# Fitting a minibinder to an F5/8 type C domain

The target is an F5/8 type C domain-containing protein from Spizellomycetales, and the sequence may be just one domain of it.

Target: MPAQENLALASAGAKISMATSWHLVHKAENTIDSNNKTFWVTTGLFPHELILTLPQVVTVRKIIITSMKVARWTVESSVAEKPQLFEPFTEQDVEDADQSIQTVTLLSSNPETLARHLRLIIAKGHAPFTSVHKVIVYGDPVSSAG

Starting binder, 75 residues: DLRERARAYLYIRINIYLAANGEDDFTEEDEEIVDELEEIFEELVEERERKEGDPDISDQVLVELLDVVWEKYIQ

Structure prediction before any mutation:
Amino acid sequence: MPAQENLALASAGAKISMATSWHLVHKAENTIDSNNKTFWVTTGLFPHELILTLPQVVTVRKIIITSMKVARWTVESSVAEKPQLFEPFTEQDVEDADQSIQTVTLLSSNPETLARHLRLIIAKGHAPFTSVHKVIVYGDPVSSAG
Amino acid sequence: DLRERARAYLYIRINIYLAANGEDDFTEEDEEIVDELEEIFEELVEERERKEGDPDISDQVLVELLDVVWEKYIQ
Repeated sequence: MPAQENLALASAGAKISMATSWHLVHKAENTIDSNNKTFWVTTGLFPHELILTLPQVVTVRKIIITSMKVARWTVESSVAEKPQLFEPFTEQDVEDADQSIQTVTLLSSNPETLARHLRLIIAKGHAPFTSVHKVIVYGDPVSSAG
Repeated sequence: DLRERARAYLYIRINIYLAANGEDDFTEEDEEIVDELEEIFEELVEERERKEGDPDISDQVLVELLDVVWEKYIQ
């Protein structure tokens, strides 16, 4: 049985389908590049969001996010071909870690939840800027034998 | 306010830097770095104001200016 592999890597076919904050250097794609020196910085008004599209439909066991100054995550999921028809997945308040990086583990309330797309929403922040450094998704790909 | 926005961004940058270098504690020396970089940023903003009047510094412009300061000082 293989060890947990991150399903949210660009090198494995994941992509960022949408992000509400645009920056040429600190772009949302940095959250799935496995480079610990890059990050996505959010600009403008809350809420901020990005949509992560996985290369295939998976069951999602957990999502791990490293960030700074995020106060609340709201996560939605979709199995549609396009990133639409999202349904609630989980929500979590995040404590201010002052000048430290936050590591948040998000678990589905329904362990059978399937996802092709994950909509990750920063509903609130502890500061005018928030950052998301890496998004990691653990789960099990669903066979497409049909 | 501009100062609060600048400091908020600098805290993000310095924590990414510390983590990339295997350091997990933010110290008074790190706070001094933030203070110094903010002062340099303020000088750049003042120069911009002299040239353009009282400019509206967007988040995008703020990040770009602070990245220039960061690259010059930390590298």

The site consists mostly of target loops. Binder helix 1 lies across the target's F39, V41 and F129, reaching M68 and H133 on its strands. Helix 3 meets target W22, H23, H26, T43 and F129, while a binder loop rests against target Q99.

Every structure here is calculated, as is every gain, loss or tie; nothing has been measured. Changes always refer to the binder, and each mutant is compared with the parent sequence, the best design up to that point.

## The helices over the target's aromatic rings

Problem: What does Y9→F/F26→L/V63→I do to the starting binder?

Solution: It comes out ahead in the prediction and becomes the parent sequence. Binder position 9 gives up its hydrogen bond to target H26 but packs against that ring, adding target F39 to its contacts with V41 and F129. A purely nonpolar ring may suit this patch. Binder I63 keeps target H23 and F129, while binder L26 only grazes target Q99. No single change can take the credit.

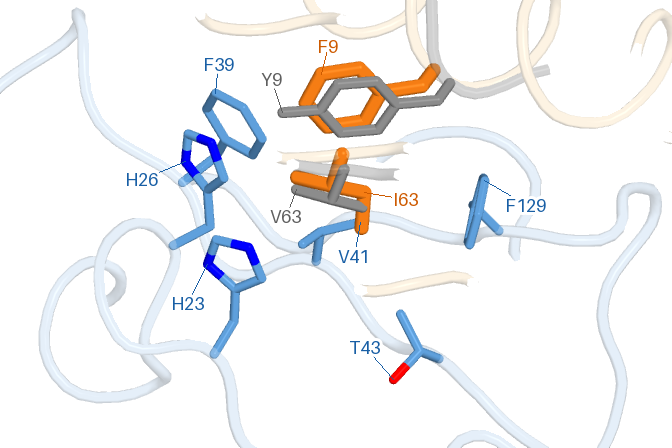
Y9→F/V63→I near target H23, H26, F39 and F129, with old side chains gray, new ones orange and target residues blue. These views use one predicted model apiece and draw its polar contacts as dashes; the description keeps to bonds found in a majority of the models.

Problem: How does N15→A/E64→D fare, with one change each in helices 1 and 3?

Solution: This is a predicted gain, and both changes carry forward. Binder A15 stays against target M68 but loses target I101 and a hydrogen bond to the Q99 backbone. Binder D64 hydrogen-bonds to target H23, where glutamate had no steady partner. The shorter acid may be easier to hold in place, though alanine could also contribute.

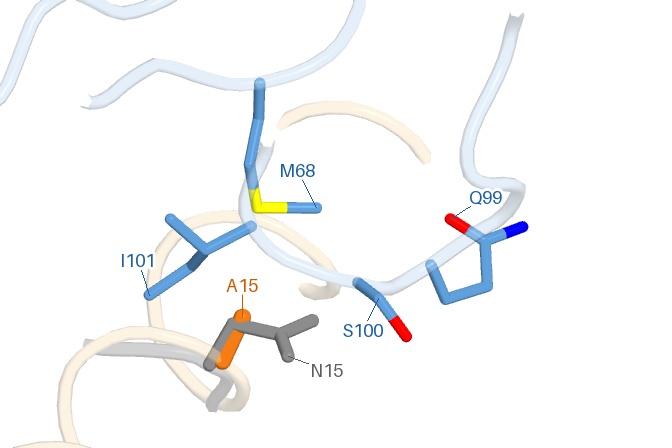
N15→A beside target M68, Q99 and I101.

Problem: What happens with three leucines, A15→L/D59→L/Q60→L?

Solution: A large predicted loss follows, with no reliable bound arrangement. In the parent sequence, binder A15 meets target M68, binder D59 meets target T43 and F129, and binder Q60 hydrogen-bonds to the target's W22 backbone. Leucine's side chain cannot hydrogen-bond and might crowd position 15.

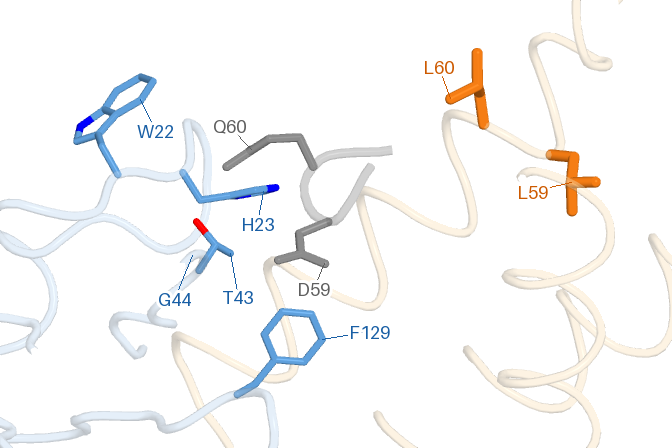
D59→L/Q60→L laid onto the earlier design's pose, near target W22, T43 and F129.

Problem: Where does R5→H/R13→G/L26→Q land?

Solution: Far behind in the prediction, with its placement uncertain. The parent's R5 lies against target P128 and F129, its R13 against target F39, and its L26 against target Q99. That packing may suffer, and glycine could also destabilize helix 1.

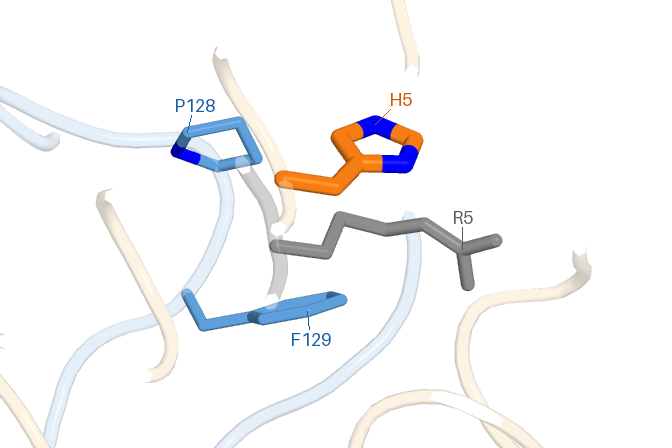
R5→H beside target P128 and F129.

## Helix 3 and the histidine loop

Problem: Does D25→N/Q60→N make a difference?

Solution: It is predicted to be harmless, and the parent sequence stays. Binder loop position 25 has no lasting target contact either way. The shorter binder N60 loses the bond to the target's W22 backbone and merely brushes target W22, H23 and T43, suggesting that this bond is dispensable.

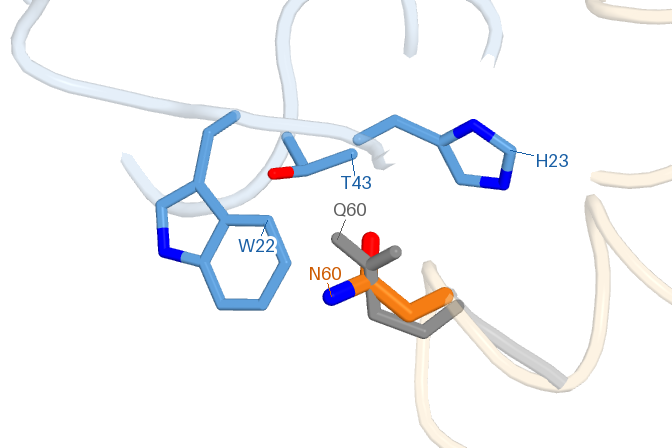
Q60→N near target W22, H23 and T43.

Problem: What follows from R5→Y/D59→S/I63→L?

Solution: Predicted binding diminishes sharply, and no dependable complex emerges. All three original residues touch target F129, and binder I63 also meets target H23 and V41. Reshaping several sides of the F129 contact at once may be too disruptive.

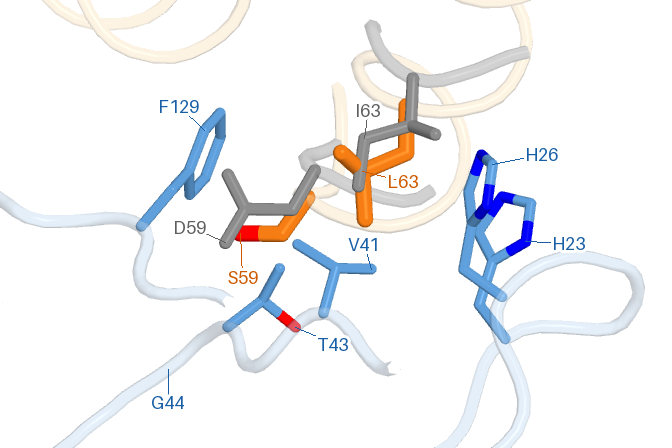
I63→L/D59→S near target H23, V41, T43 and F129.

Problem: How about Y11→L/D67→R?

Solution: The pair is predicted to be very harmful. Binder L11 still touches target Q99. Binder R67 keeps a hydrogen bond to target H26 but packs against target V25 instead, and binder I63 loses target V41. A long, positive side chain may unsettle helix 3, although these modest shifts hardly explain so large a loss.

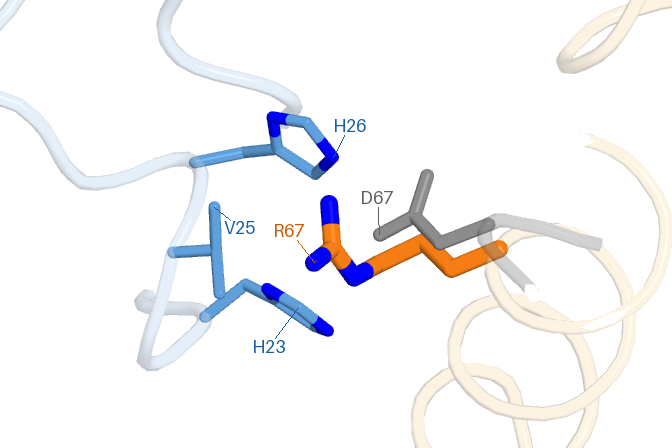
D67→R beside target H23, V25 and H26.

## The middle of helix 1 and its helix 3 neighbours

Problem: What is the effect of Y11→E/I16→T/Q60→N?

Solution: It comes out behind in the prediction. Yet binder E11 gains a salt bridge to target K69, binder T16 adds a hydrogen bond to target H133, and binder N60 retains the bond to target W22. The contacts do not explain the loss, a reminder that extra polar bonds guarantee nothing.

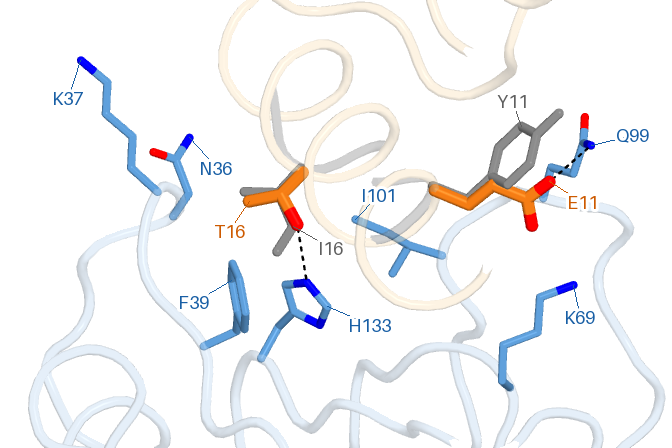
I16→T/Y11→E near target F39, K69, Q99 and H133.

Problem: How does R13→H/L62→N/I63→V compare?

Solution: The predicted loss is large, and the binder cannot be placed with confidence. The parent's R13 covers target F39, while its L62 and I63 both meet target F129. Polar asparagine beside that ring is a plausible culprit, but the other changes may matter too.

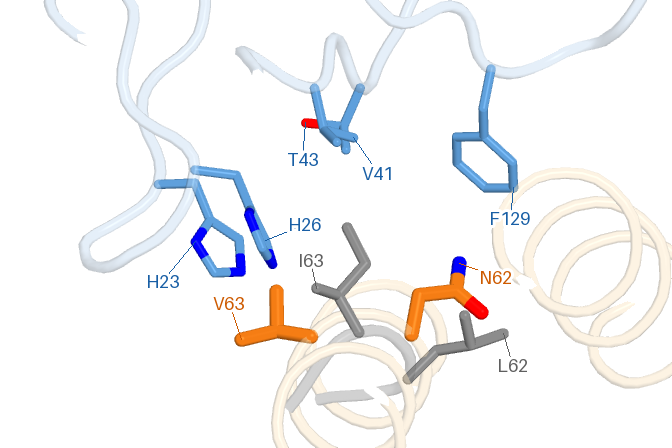
I63→V/L62→N near target H23, V41 and F129.

Problem: What comes of I16→T/L62→V/V68→E?

Solution: It is predicted to boost binding and becomes the parent sequence. Binder T16, branched like isoleucine, preserves packing with target K37, F39 and H133 while hydrogen-bonding to the histidine. Binder V62 keeps target F129, which binder A8 now touches too. Binder E68 has no steady target partner. Since I16→T also appears in an earlier predicted loss, its bond alone cannot be credited.

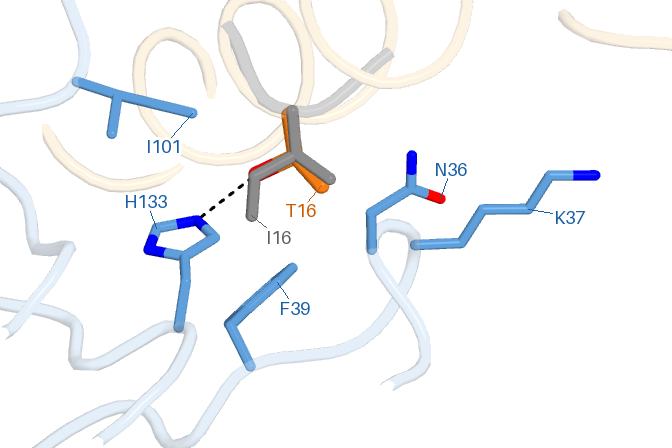
I16→T beside target K37, F39 and H133.

## The binder loop and the rim of the site

Problem: Does R13→K/L26→F/K51→R shift the balance?

Solution: The prediction is about level, so nothing carries forward. Binder K13 still meets target F39, probably because lysine offers a long hydrocarbon stem as arginine does. Binder F26 keeps target Q99, and position 51, in helix 2, makes no stable target contact.

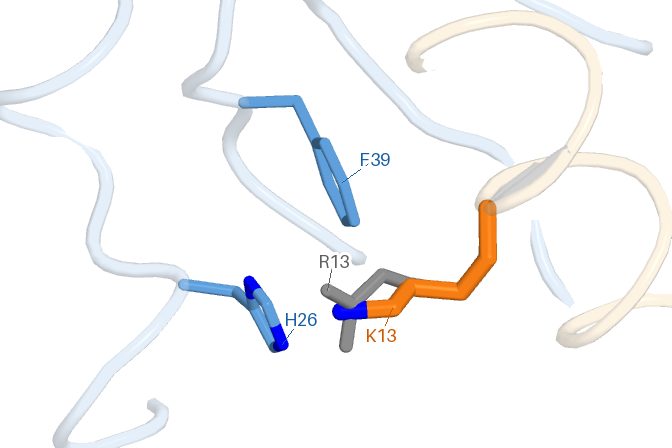
R13→K near target H26 and F39.

Problem: And L26→F/Q60→N/I74→L?

Solution: A predicted tie leaves the parent sequence in place. Binder F26 holds target Q99, while binder N60 trades the target W22 bond for packing against target H23. Binder position 74 stays out of the interface, and binder A20 loses target K37 without evident net cost.

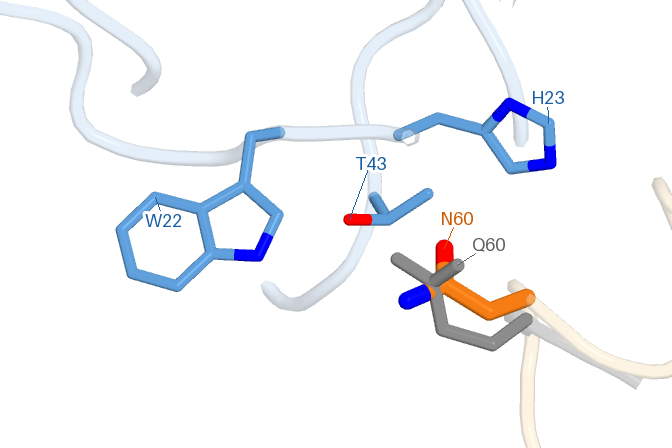
Q60→N alongside target W22, H23 and T43.

Problem: What does A15→D/D67→T bring?

Solution: It brings a predicted loss. Binder D15 keeps target M68 and adds a hydrogen bond to target S100, but binder Y11 loses target Q99 and binder A8 moves from target F129 to P128. Binder T67 still bonds to target H26 but packs against target V25. Placing a charge beside methionine, or losing the histidine packing, could be responsible.

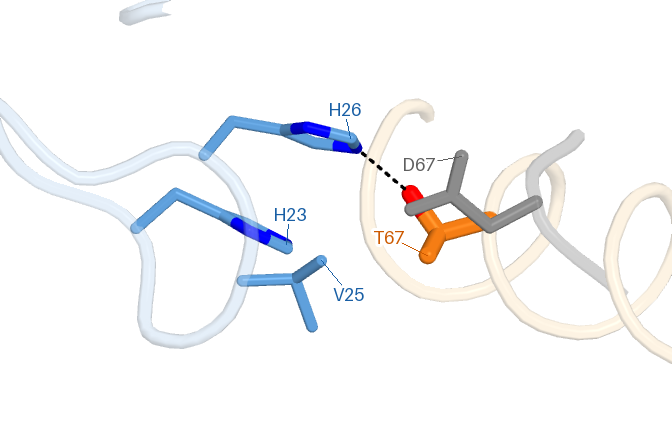
D67→T beside target H23, V25 and H26.

Problem: Where does Y11→E/L26→F/Q60→N stand?

Solution: Roughly even in the prediction, and it is not kept. Binder E11 adds a salt bridge to target K69 and a hydrogen bond to target Q99, but nearby target D98 shares its negative charge and may offset them. Binder F26 stays on target Q99, and binder N60 again exchanges target W22 for H23.

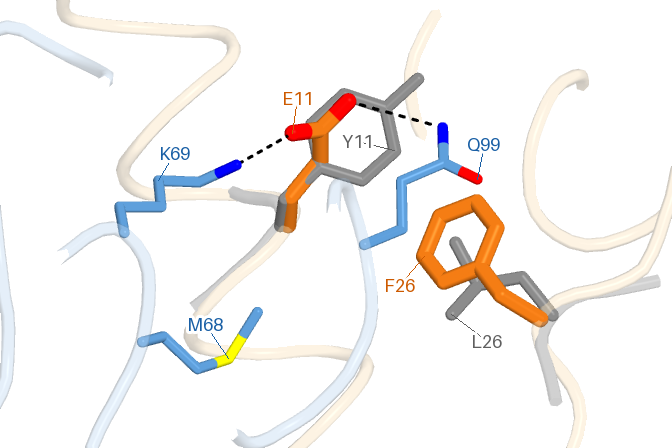
Y11→E/L26→F near target M68, K69 and Q99.

## The inner face of helix 1 and the flanking contacts

Problem: How does the binder respond to A8→H/I12→V/A15→S?

Solution: It falls far behind in the prediction. Binder H8 reaches target K69 and A127 and bonds to the target's F129 backbone, while binder S15 bonds to the target's Q99 backbone. However, both the shortened binder V12 and binder V62 lose target F129. The new hydrogen bonds may be poor compensation for nonpolar packing around that ring.

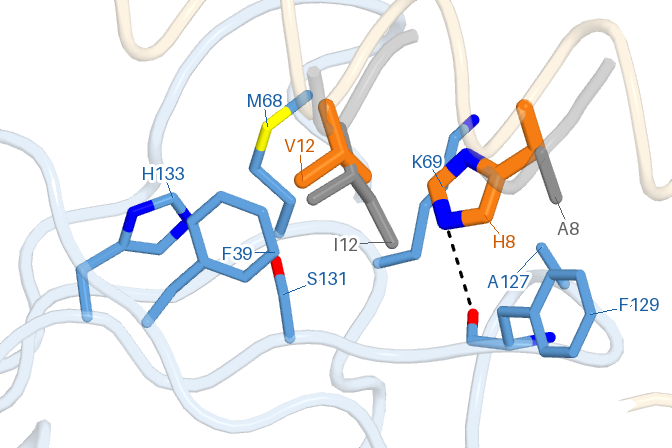
I12→V/A8→H near target F39, M68, K69 and F129.

Problem: What does L26→F/Q60→N do without other changes?

Solution: The pair is predicted to be harmless but is not adopted. Either residue at binder position 26 rests on target Q99, and binder N60 touches target H23 in place of the bond to target W22. Both positions appear to accept similar chemistry.

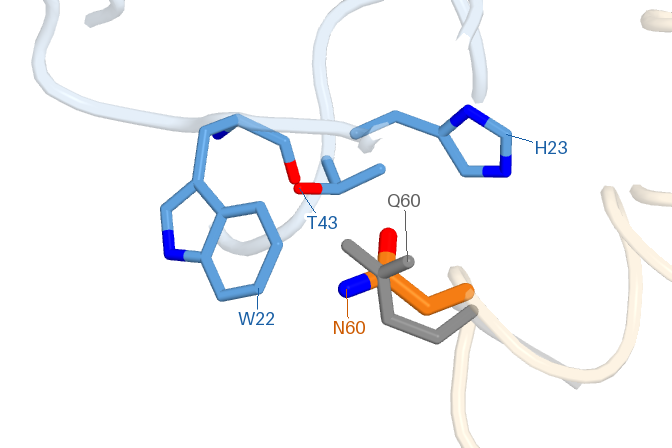
Q60→N with target W22, H23 and T43.

Problem: What about the pairing Y11→E/L26→F?

Solution: Predicted binding hardly moves, and the parent sequence remains. Both positions keep packing against target Q99. Binder E11 again bonds to target K69 and Q99 close to target D98, so attraction, repulsion and the cost of shedding water may roughly cancel.

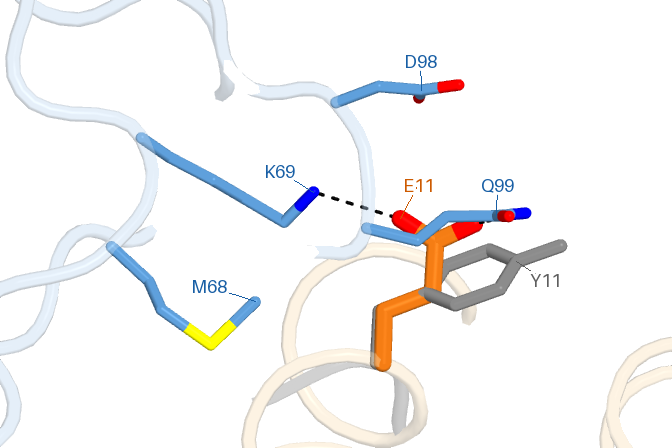
Y11→E near target K69, D98 and Q99.

Problem: Does R13→K/A19→E alter the picture?

Solution: The predicted effect is neutral, and neither change is kept. Binder K13 preserves the contact with target F39. Binder E19 packs against target I101, which alanine only skims, with no apparent benefit.

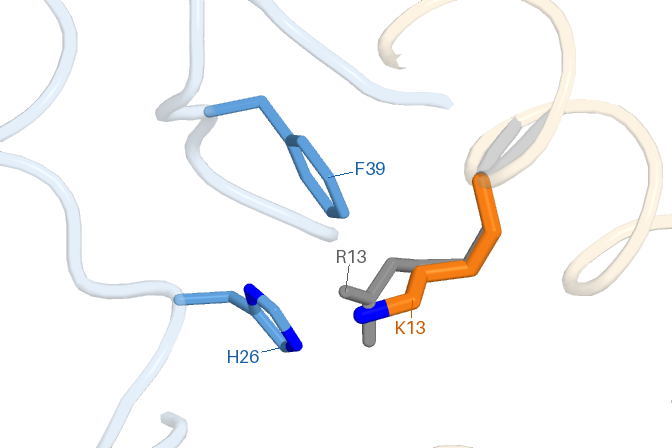
R13→K beside target H26 and F39.

Problem: How does R5→L/Y11→Q/R13→M turn out?

Solution: It is predicted to diminish binding. Binder L5 retains target P128 and F129, binder Q11 retains target Q99, and binder M13 retains target F39, so the contacts offer no explanation. Removing two positive charges from an acidic binder might play a part.

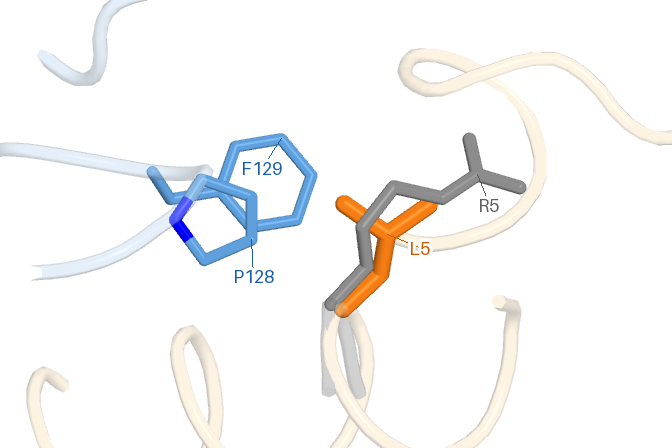
R5→L beside target P128 and F129.

## The interface as a whole

The best design combines Y9→F/N15→A/I16→T/F26→L/L62→V/V63→I/E64→D/V68→E. It comes out far ahead of the start in the prediction, with a confidently modelled interface.

Final binder: DLRERARAFLYIRIATYLAANGEDDLTEEDEEIVDELEEIFEELVEERERKEGDPDISDQVVIDLLDEVWEKYIQ

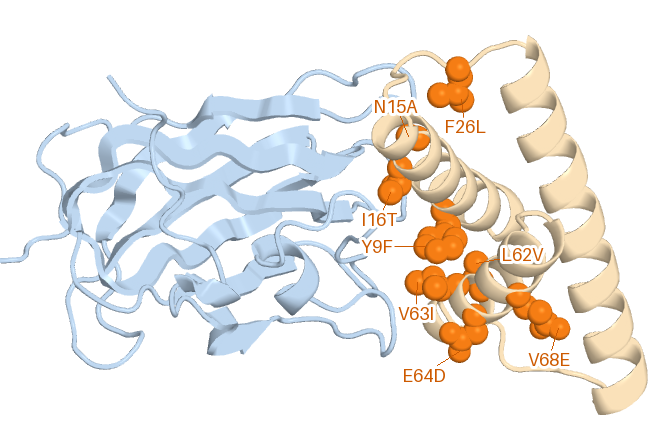
The final complex, with the target pale blue, the binder pale orange and side chains that differ from the start shown as orange spheres.

The predictions favor a nonpolar center around target F39, V41 and F129. The binder supplies it with aromatic F9 and branched I12, V62 and I63, with small A8 and A15 alongside. Long, positive side chains flank this center: arginine at binder position 5, and arginine or lysine at 13.

At the edges, the favored design pairs short polar side chains with histidines: binder T16 with target H133, binder D64 with target H23, and binder D67 with target H26. Binder D59 lies against target T43 and bonds to the target's G44 backbone. There is latitude at binder positions 26 (leucine or phenylalanine) and 60 (glutamine or asparagine), and the best design also tolerates glutamate at 11.

Because the changes come in groups, warnings about single positions are inferences. Still, the predictions argue against thinning or polarizing the packing around target F129, enlarging binder positions 8 and 15, removing the positive charges at 5 and 13, or replacing the aspartates at 59 and 67. They give little support to adding a hydrogen bond at the expense of the central packing.